# Editing a nanobody against Roseobacter acetolactate synthase

The target is acetolactate synthase from Roseobacter, possibly a single domain of it: MTYVTEAAGVPDALQVPSGQAMDLFEVLVDRVDAETWIRFRFVAPSIARARGEISFFDVQDDFEHLCTRVALPYLKERDLSADAVVVSLLDRPAEFGQADDTLTQFIEVFRIKNGICAWEAL

The starting nanobody, numbered sequentially along its chain: QVQLVESGGGLVQAGGSLRLSCAASGIISSLDGMGWYRQAPGKERELVAGIAVANDKKYYADSVKGRFTISRDNAKNTVYLQMNSLKPEDTAVYYCAAIVAGYDGSAYWGQGTQVTVSS

Predicted starting complex, target first:
Amino acid sequence: MTYVTEAAGVPDALQVPSGQAMDLFEVLVDRVDAETWIRFRFVAPSIARARGEISFFDVQDDFEHLCTRVALPYLKERDLSADAVVVSLLDRPAEFGQADDTLTQFIEVFRIKNGICAWEAL
Amino acid sequence: QVQLVESGGGLVQAGGSLRLSCAASGIISSLDGMGWYRQAPGKERELVAGIAVANDKKYYADSVKGRFTISRDNAKNTVYLQMNSLKPEDTAVYYCAAIVAGYDGSAYWGQGTQVTVSS
Repeated sequence: MTYVTEAAGVPDALQVPSGQAMDLFEVLVDRVDAETWIRFRFVAPSIARARGEISFFDVQDDFEHLCTRVALPYLKERDLSADAVVVSLLDRPAEFGQADDTLTQFIEVFRIKNGICAWEAL
Repeated sequence: QVQLVESGGGLVQAGGSLRLSCAASGIISSLDGMGWYRQAPGKERELVAGIAVANDKKYYADSVKGRFTISRDNAKNTVYLQMNSLKPEDTAVYYCAAIVAGYDGSAYWGQGTQVTVSS
């Protein structure tokens, strides 16, 4: 079951290592193969492919930062449990699951282990 | 669907060199970049080096700067990693990645190639 919840920005937590502008616009609860995945969707206009400014390699630390500083506090504050946290960066707001060749989106999945965002193993 | 085939791993003594290759095949629309990650047992994965497609910008982990060089053959969608002055700390499985900026996922991964650096 997927929920659309009220998005909330925490100003300090949105100061990501890359320095790019970042806003949380949607939090979804998603069921994936009997697991609960919680998707944190951010708008980050600078990743747009047409700009040529930021690639996936520029934002690796941003993902971990957002999981740790935004997603974990959000879950704790609302007493939510997740098997995985998904951090999504989108160049503009878009409907989840909609195919759109003009949309730039970077996604990383973290496993939540002992209250810590762990990168999924390769 | 994208297939990635890595080659070039192996056993080498400290101070030695290896060259990794990764050939990408299949339909690759919206390719953002290609690169190499590594993962040693008990450690998290680490970006080693990457090349962005739009501007050929190259990225290196601090631990490999000056020793590793990433390059790309545009005609064959092949990326290379030249690894010089290898250290035991470089021992890991190295995975090729093709980054596709899409709505349902960001990366395709190879099966990995083992690099072992003996002291």

All structures and binding outcomes described here are computed predictions rather than measurements.

## Variant 1

Q: What do p.Gly50Gln in the binder's CDR2 and p.Tyr103Ile in its CDR3 do to the starting design, our first incumbent?

A: Predicted affinity falls sharply, and no reliable binding pose emerges. In the incumbent, Gly50 grazes the target's Phe57, while Tyr103 rests against target Ala99 and hydrogen-bonds through its backbone to target Gln105. Glutamine may crowd Phe57, but the paired edits cannot be judged separately.

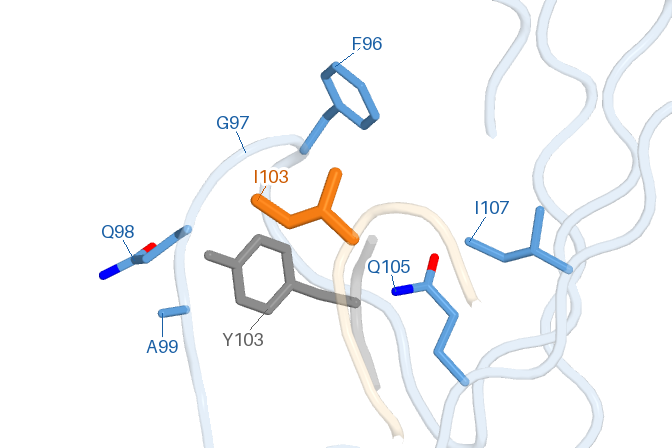
Binder edit p.Tyr103Ile near target Gln98, Ala99 and Gln105, with the old side chain gray, the new one orange and target residues blue. Only one of the repeated predictions is pictured each time, with dashes for its possible hydrogen bonds; the discussion ignores those that don't recur across predictions.

## Variant 2

Q: How does p.Tyr103Val fare alone?

A: Predicted affinity is essentially unchanged, so the incumbent stays. Valine only brushes the target's Gln98, Ala99, Gln105 and Ile107, and the backbone hydrogen bonds from binder positions 102 and 103 to Gln105 disappear. The aromatic ring seems dispensable, which casts suspicion on p.Gly50Gln in variant 1.

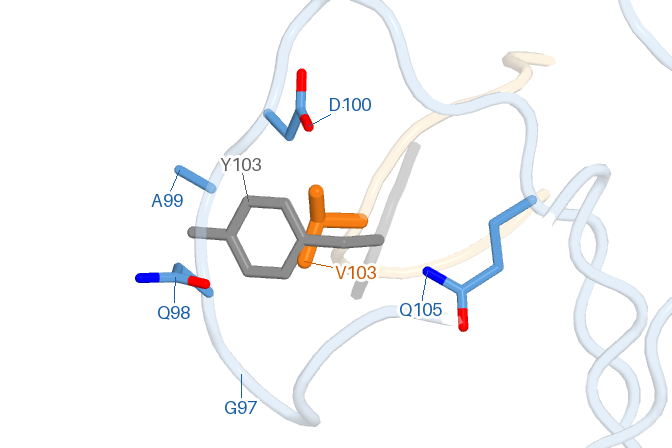
Binder edit p.Tyr103Val beside target Gln98, Ala99 and Gln105.

## Variant 3

Q: What follows from p.Asp32Gln and p.Gly35Val in CDR1, p.Asn55Ser in CDR2 and p.Tyr103Glu in CDR3?

A: The set is computed to be strongly unfavorable, with no dependable pose. The incumbent's Asp32 nestles against target Ser55 and Phe106 and hydrogen-bonds to the backbone of Phe56. Its Gly35 and Asn55 lightly touch target Phe57 and Gly52, respectively. Lengthening residue 32 or enlarging residue 35 could disturb this fit, though no edit is isolated.

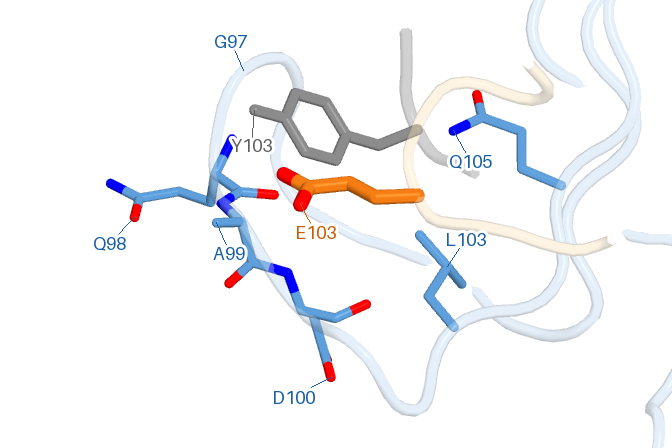
Binder edit p.Tyr103Glu near target Ala99, Asp100 and Gln105.

## Variant 4

Q: What is the effect of p.Tyr59Glu in CDR2?

A: Predicted affinity falls steeply, and the binder cannot be placed with confidence. Tyr59 hydrogen-bonds to the target's Ser55 and Asp58 and lies against Phe57 and Asp58. Glutamate removes both the ring and its hydroxyl donor, and its negative charge probably repels Asp58.

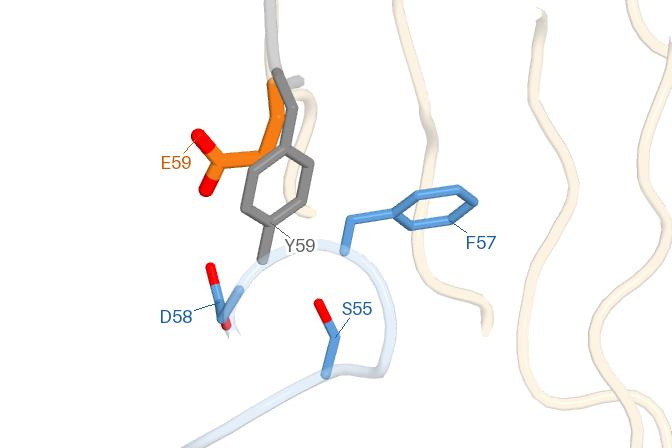
Binder edit p.Tyr59Glu with target Ser55, Phe57 and Asp58.

## Variant 5

Q: How does p.Asp32Leu in CDR1 combine with p.Ile99Tyr, p.Gly102Tyr and p.Gly105Val in CDR3?

A: The combination is computed to be highly unfavorable and yields no trustworthy pose. Leucine cannot make Asp32's hydrogen bond to the target backbone. The other edits add bulk where binder Ile99 meets target Phe56 and Phe57, Gly102 bonds to the backbone of target Gln105, and Gly105 skims target Ile107. Any of the four could contribute.

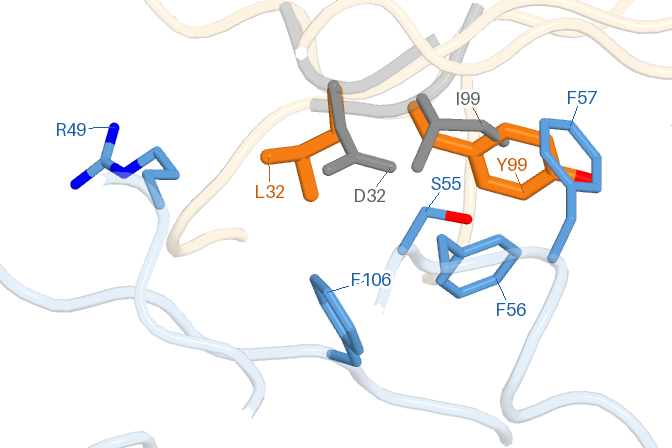
Binder edits p.Asp32Leu and p.Ile99Tyr among target Ser55, Phe56, Phe57 and Phe106.

## Variant 6

Q: What happens with p.Gly35Gln in CDR1?

A: There is a large fall in predicted affinity, and the pose becomes uncertain. Binder Gly35 makes only slight contact with target Phe57, but glycine has no side chain and may be leaving the space that this ring needs. Crowding would also fit the valine in variant 3.

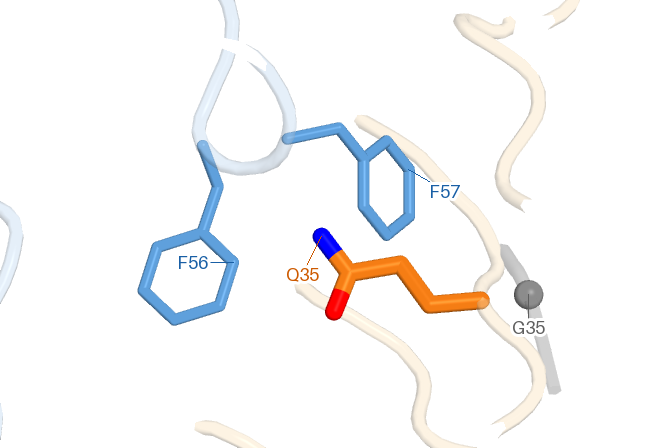
Binder edit p.Gly35Gln by target Phe56 and Phe57, overlaid on the incumbent's pose.

## Variant 7

Q: What does p.Gly50Ser do in CDR2?

A: This edit is computed to be very unfavorable, leaving no convincing pose. Gly50 also borders the target's Phe57. Since even serine is poorly tolerated, the position probably needs glycine's minimal size or its backbone freedom, consistent with variant 1.

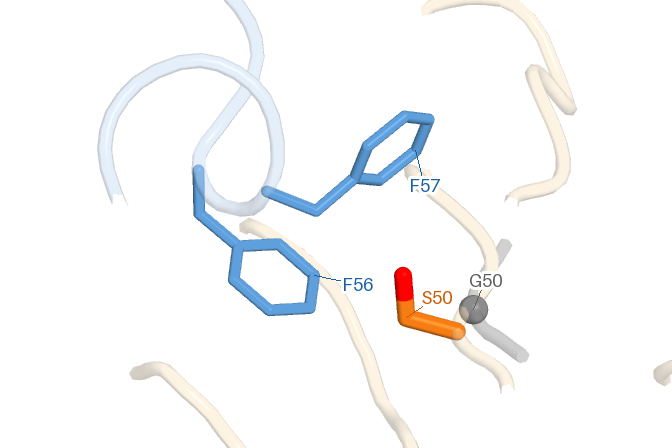
Binder edit p.Gly50Ser next to target Phe56 and Phe57.

## Variant 8

Q: What comes of p.Gly50Leu and p.Tyr59Phe in CDR2 with p.Gly102Arg and p.Tyr103His in CDR3?

A: Predicted affinity falls a long way, with no reliable placement. Phenylalanine lacks the hydroxyl that Tyr59 offers to target Ser55 and Asp58, and the CDR3 edits alter both residues whose backbones bond to target Gln105. Given variant 7, leucine at binder position 50 might suffice to explain the loss, so little can be concluded about the others.

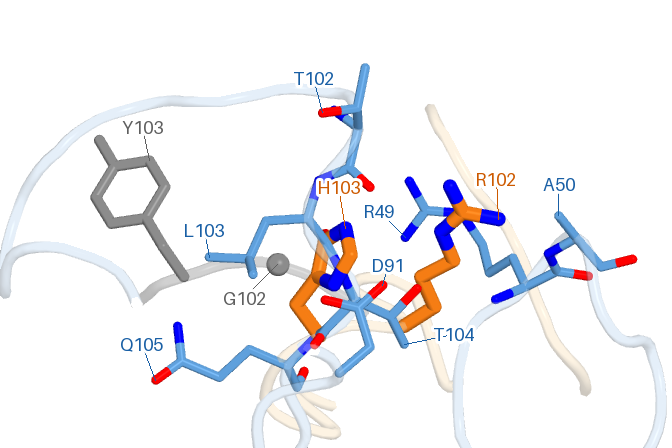
Binder edits p.Tyr103His and p.Gly102Arg near target Arg49, Thr104 and Gln105, overlaid on the incumbent's pose.

## Variant 9

Q: How does the design respond to p.Ser30Leu in CDR1?

A: Predicted affinity rises, and this variant becomes the incumbent. Serine grazes target Arg49, whereas leucine lightly touches both Arg49 and Asp101. In the binder's framework, Leu47 gains contact with target Gln60, while Gln39 loses its hydrogen bond to target Leu122 and Glu44 loses its hold on target Trp119. Leucine may suit the nonpolar stem of Arg49, but these mixed changes do not clearly explain the gain.

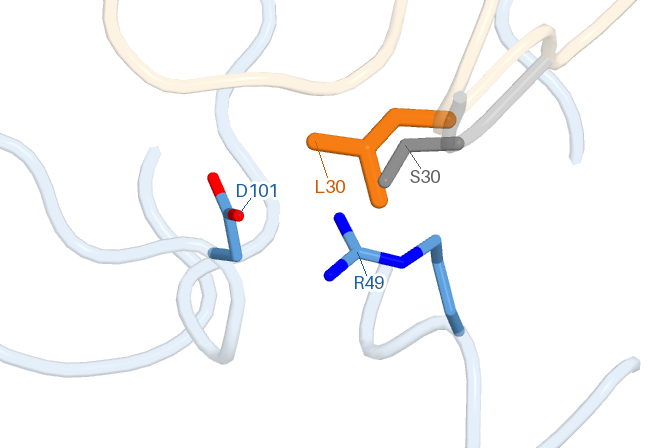
Binder edit p.Ser30Leu with target Arg49 and Asp101.

## Variant 10

Q: What do p.Gly33Pro in CDR1 and p.Gly102His in CDR3 bring?

A: The pair is computed to be strongly unfavorable, and the binder adopts a different pose. Gly33 lies at the edge of target Phe57, but Pro33 sits against Ala121 and Leu122 instead. His102 keeps glycine's faint contact with target Gln105 and also brushes Ala99 and Asp100. Proline's rigidity or histidine's bulk may disrupt the original fit.

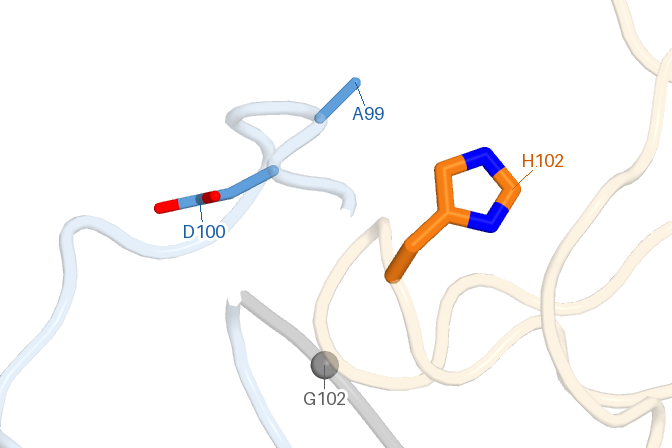
Binder edit p.Gly102His near target Ala99 and Asp100, in an overlay of the two designs.

## Variant 11

Q: What is the result of p.Ile99Leu in CDR3?

A: Predicted affinity falls heavily, and no credible pose remains. The incumbent's Ile99 fits against the target's Phe56, Phe57 and Phe106. Leucine is the same size and similarly hydrophobic but branches farther from the backbone, so exact shape appears to matter in this aromatic cluster.

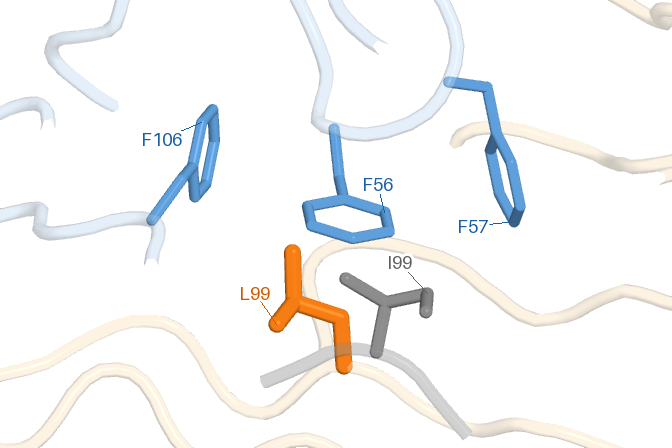
Binder edit p.Ile99Leu amid target Phe56, Phe57 and Phe106.

## Variant 12

Q: How do p.Ile28Leu in CDR1 and p.Ala107Thr in CDR3 perform together?

A: They are computed to be favorable, and both pass into the new incumbent. Binder residue 28 has no consistent target contact before or after, while Thr107 reaches just far enough to brush target Phe56, which alanine does not. Binder Leu30 settles against target Arg49 and Glu44 regains contact with target Trp119, although Ser106 loses a hydrogen bond to the backbone of target Ile107. The benefit may be indirect and cannot be assigned to either edit.

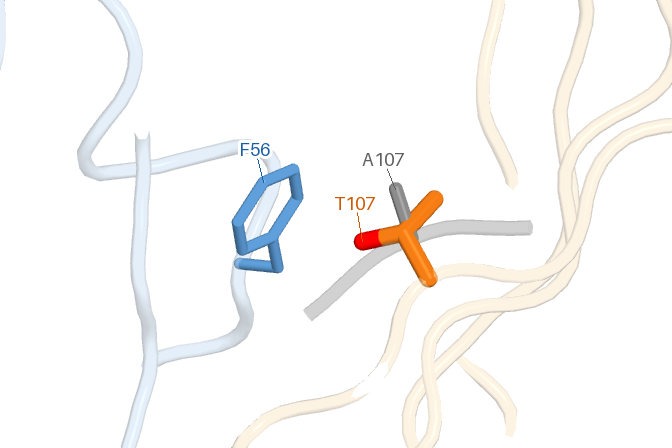
Binder edit p.Ala107Thr beside target Phe56.

## Variant 13

Q: What happens when p.Ser29Asp in CDR1 joins p.Val100Thr, p.Ala101Ser and p.Gly105Ala in CDR3?

A: Predicted affinity rises, and the incumbent takes on all four edits. Ser101 preserves alanine's backbone hydrogen bonds to target Arg49 and Gln105 and its contact with Phe106, while adding a side-chain hydrogen bond to Arg49. Ala105 sits snugly against target Gln105 and Ile107, which glycine only skims.

Binder Thr100 newly grazes target Gln105, Asp29 remains without steady contact, and framework Tyr37 now leans on target Gln60. The added hydroxyl at 101 and methyl at 105 plausibly refine the fit, but neither is tested alone.

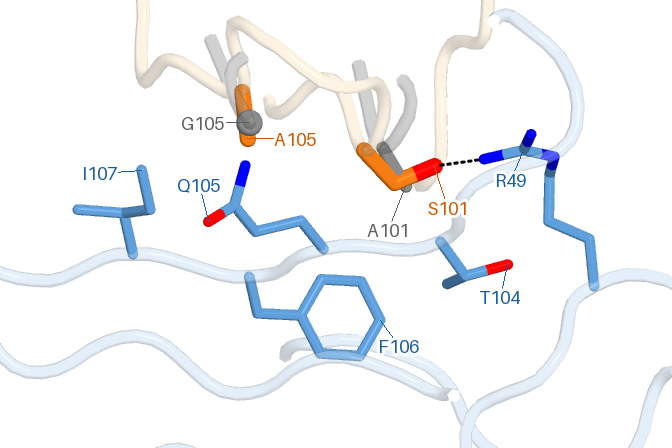
Binder edits p.Ala101Ser and p.Gly105Ala with target Arg49, Gln105, Phe106 and Ile107.

## Variant 14

Q: What is the outcome of p.Gly33Lys in CDR1 with p.Gly102Tyr in CDR3?

A: The pair is computed to be markedly unfavorable, and the pose is unresolved. The incumbent's Gly33 flanks target Phe57, and its Gly102 makes a backbone hydrogen bond to target Gln105. Large side chains may not fit, but as in variant 10 both glycines change together, so the sensitive one is unknown.

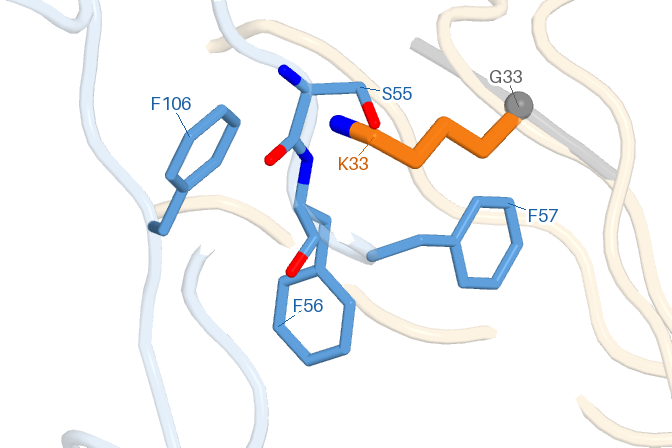
Binder edit p.Gly33Lys near target Phe56, Phe57 and Phe106, overlaid on the incumbent's pose.

## Variant 15

Q: How does p.Ile99Glu in CDR3 compare with the incumbent?

A: Predicted affinity falls, so isoleucine stays. Glutamate retains contact with target Phe56 and Phe57, but binder Tyr37 and Leu47 no longer press against target Gln60. A carboxylate probably suits the aromatic rings poorly. Yet leucine's predicted loss in variant 11 is larger, so hydrophobicity alone cannot explain this position, and the contacts leave the difference unexplained.

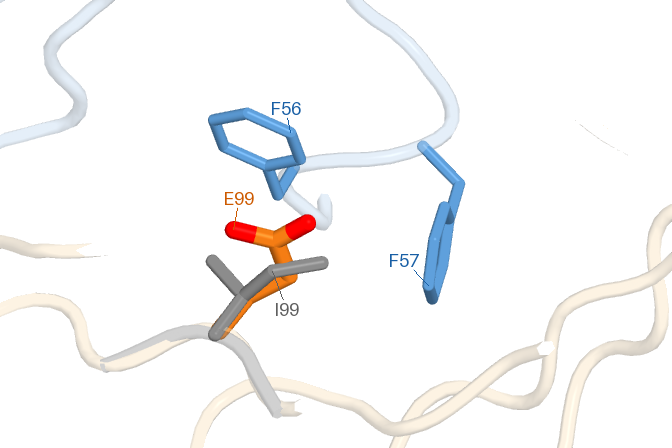
Binder edit p.Ile99Glu against target Phe56 and Phe57.

## Variant 16

Q: What do p.Gly50Val, p.Lys57Tyr and p.Tyr59His in CDR2 do alongside p.Ala105Ser in CDR3?

A: The set is computed to be very unfavorable, without a dependable pose. Tyrosine cannot form Lys57's salt bridge to target Asp58, and histidine may fall short of Tyr59's hydrogen-bond partners. Serine adds polarity beside target Ile107. Valine also fills binder position 50 next to target Phe57, which might account for the loss by itself.

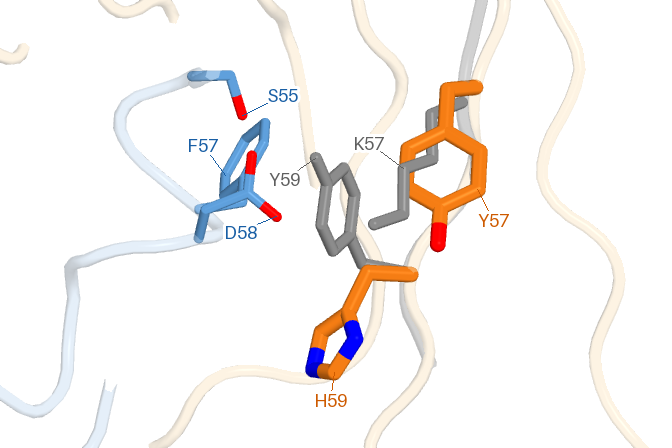
Binder edits p.Tyr59His and p.Lys57Tyr with target Ser55, Phe57 and Asp58, overlaid on the incumbent's pose.

## The final design and what the target wants

Variant 13 is the best overall, with a confidently modelled interface and predicted affinity far above the start. It carries p.Ile28Leu, p.Ser29Asp, p.Ser30Leu, p.Val100Thr, p.Ala101Ser, p.Gly105Ala and p.Ala107Thr.

Its sequence is: QVQLVESGGGLVQAGGSLRLSCAASGILDLLDGMGWYRQAPGKERELVAGIAVANDKKYYADSVKGRFTISRDNAKNTVYLQMNSLKPEDTAVYYCAAITSGYDASTYWGQGTQVTVSS

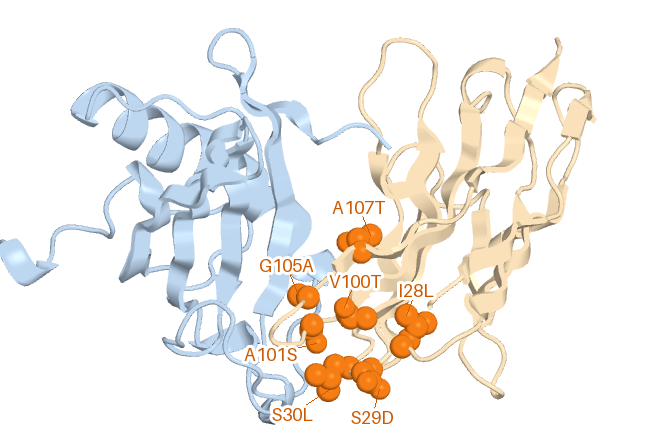
The final complex, with the target pale blue, the binder pale orange and side chains that differ from the start as orange spheres.

The predictions favor a close fit around the target's Phe56 and Phe57, with isoleucine at binder position 99 and glycine at 35 and 50. Next to these, target Ser55 and Asp58 suit the ring and hydroxyl of binder Tyr59. Binder Lys57 supplies a positive charge for Asp58, and Asp32 bonds to the Phe56 backbone, though neither is edited alone.

Around target Arg49, Gln105 and Ile107, the predictions favor modest additions: leucine at binder position 30 and, as part of a group, serine at 101 and alanine at 105. Binder position 103 accepts valine as well as tyrosine.

The unedited framework completes the modelled interface. Its Tyr37 and Leu47 meet target Gln60, its Arg45 pairs with Glu108 and lies against Trp119, and its aromatic Tyr95 and Trp109 cover Leu122.

The predictions argue against adding side chains at binder positions 35 and 50, placing an acid at 59, replacing both Gly33 and Gly102, or exchanging Ile99 even for so similar a residue as leucine.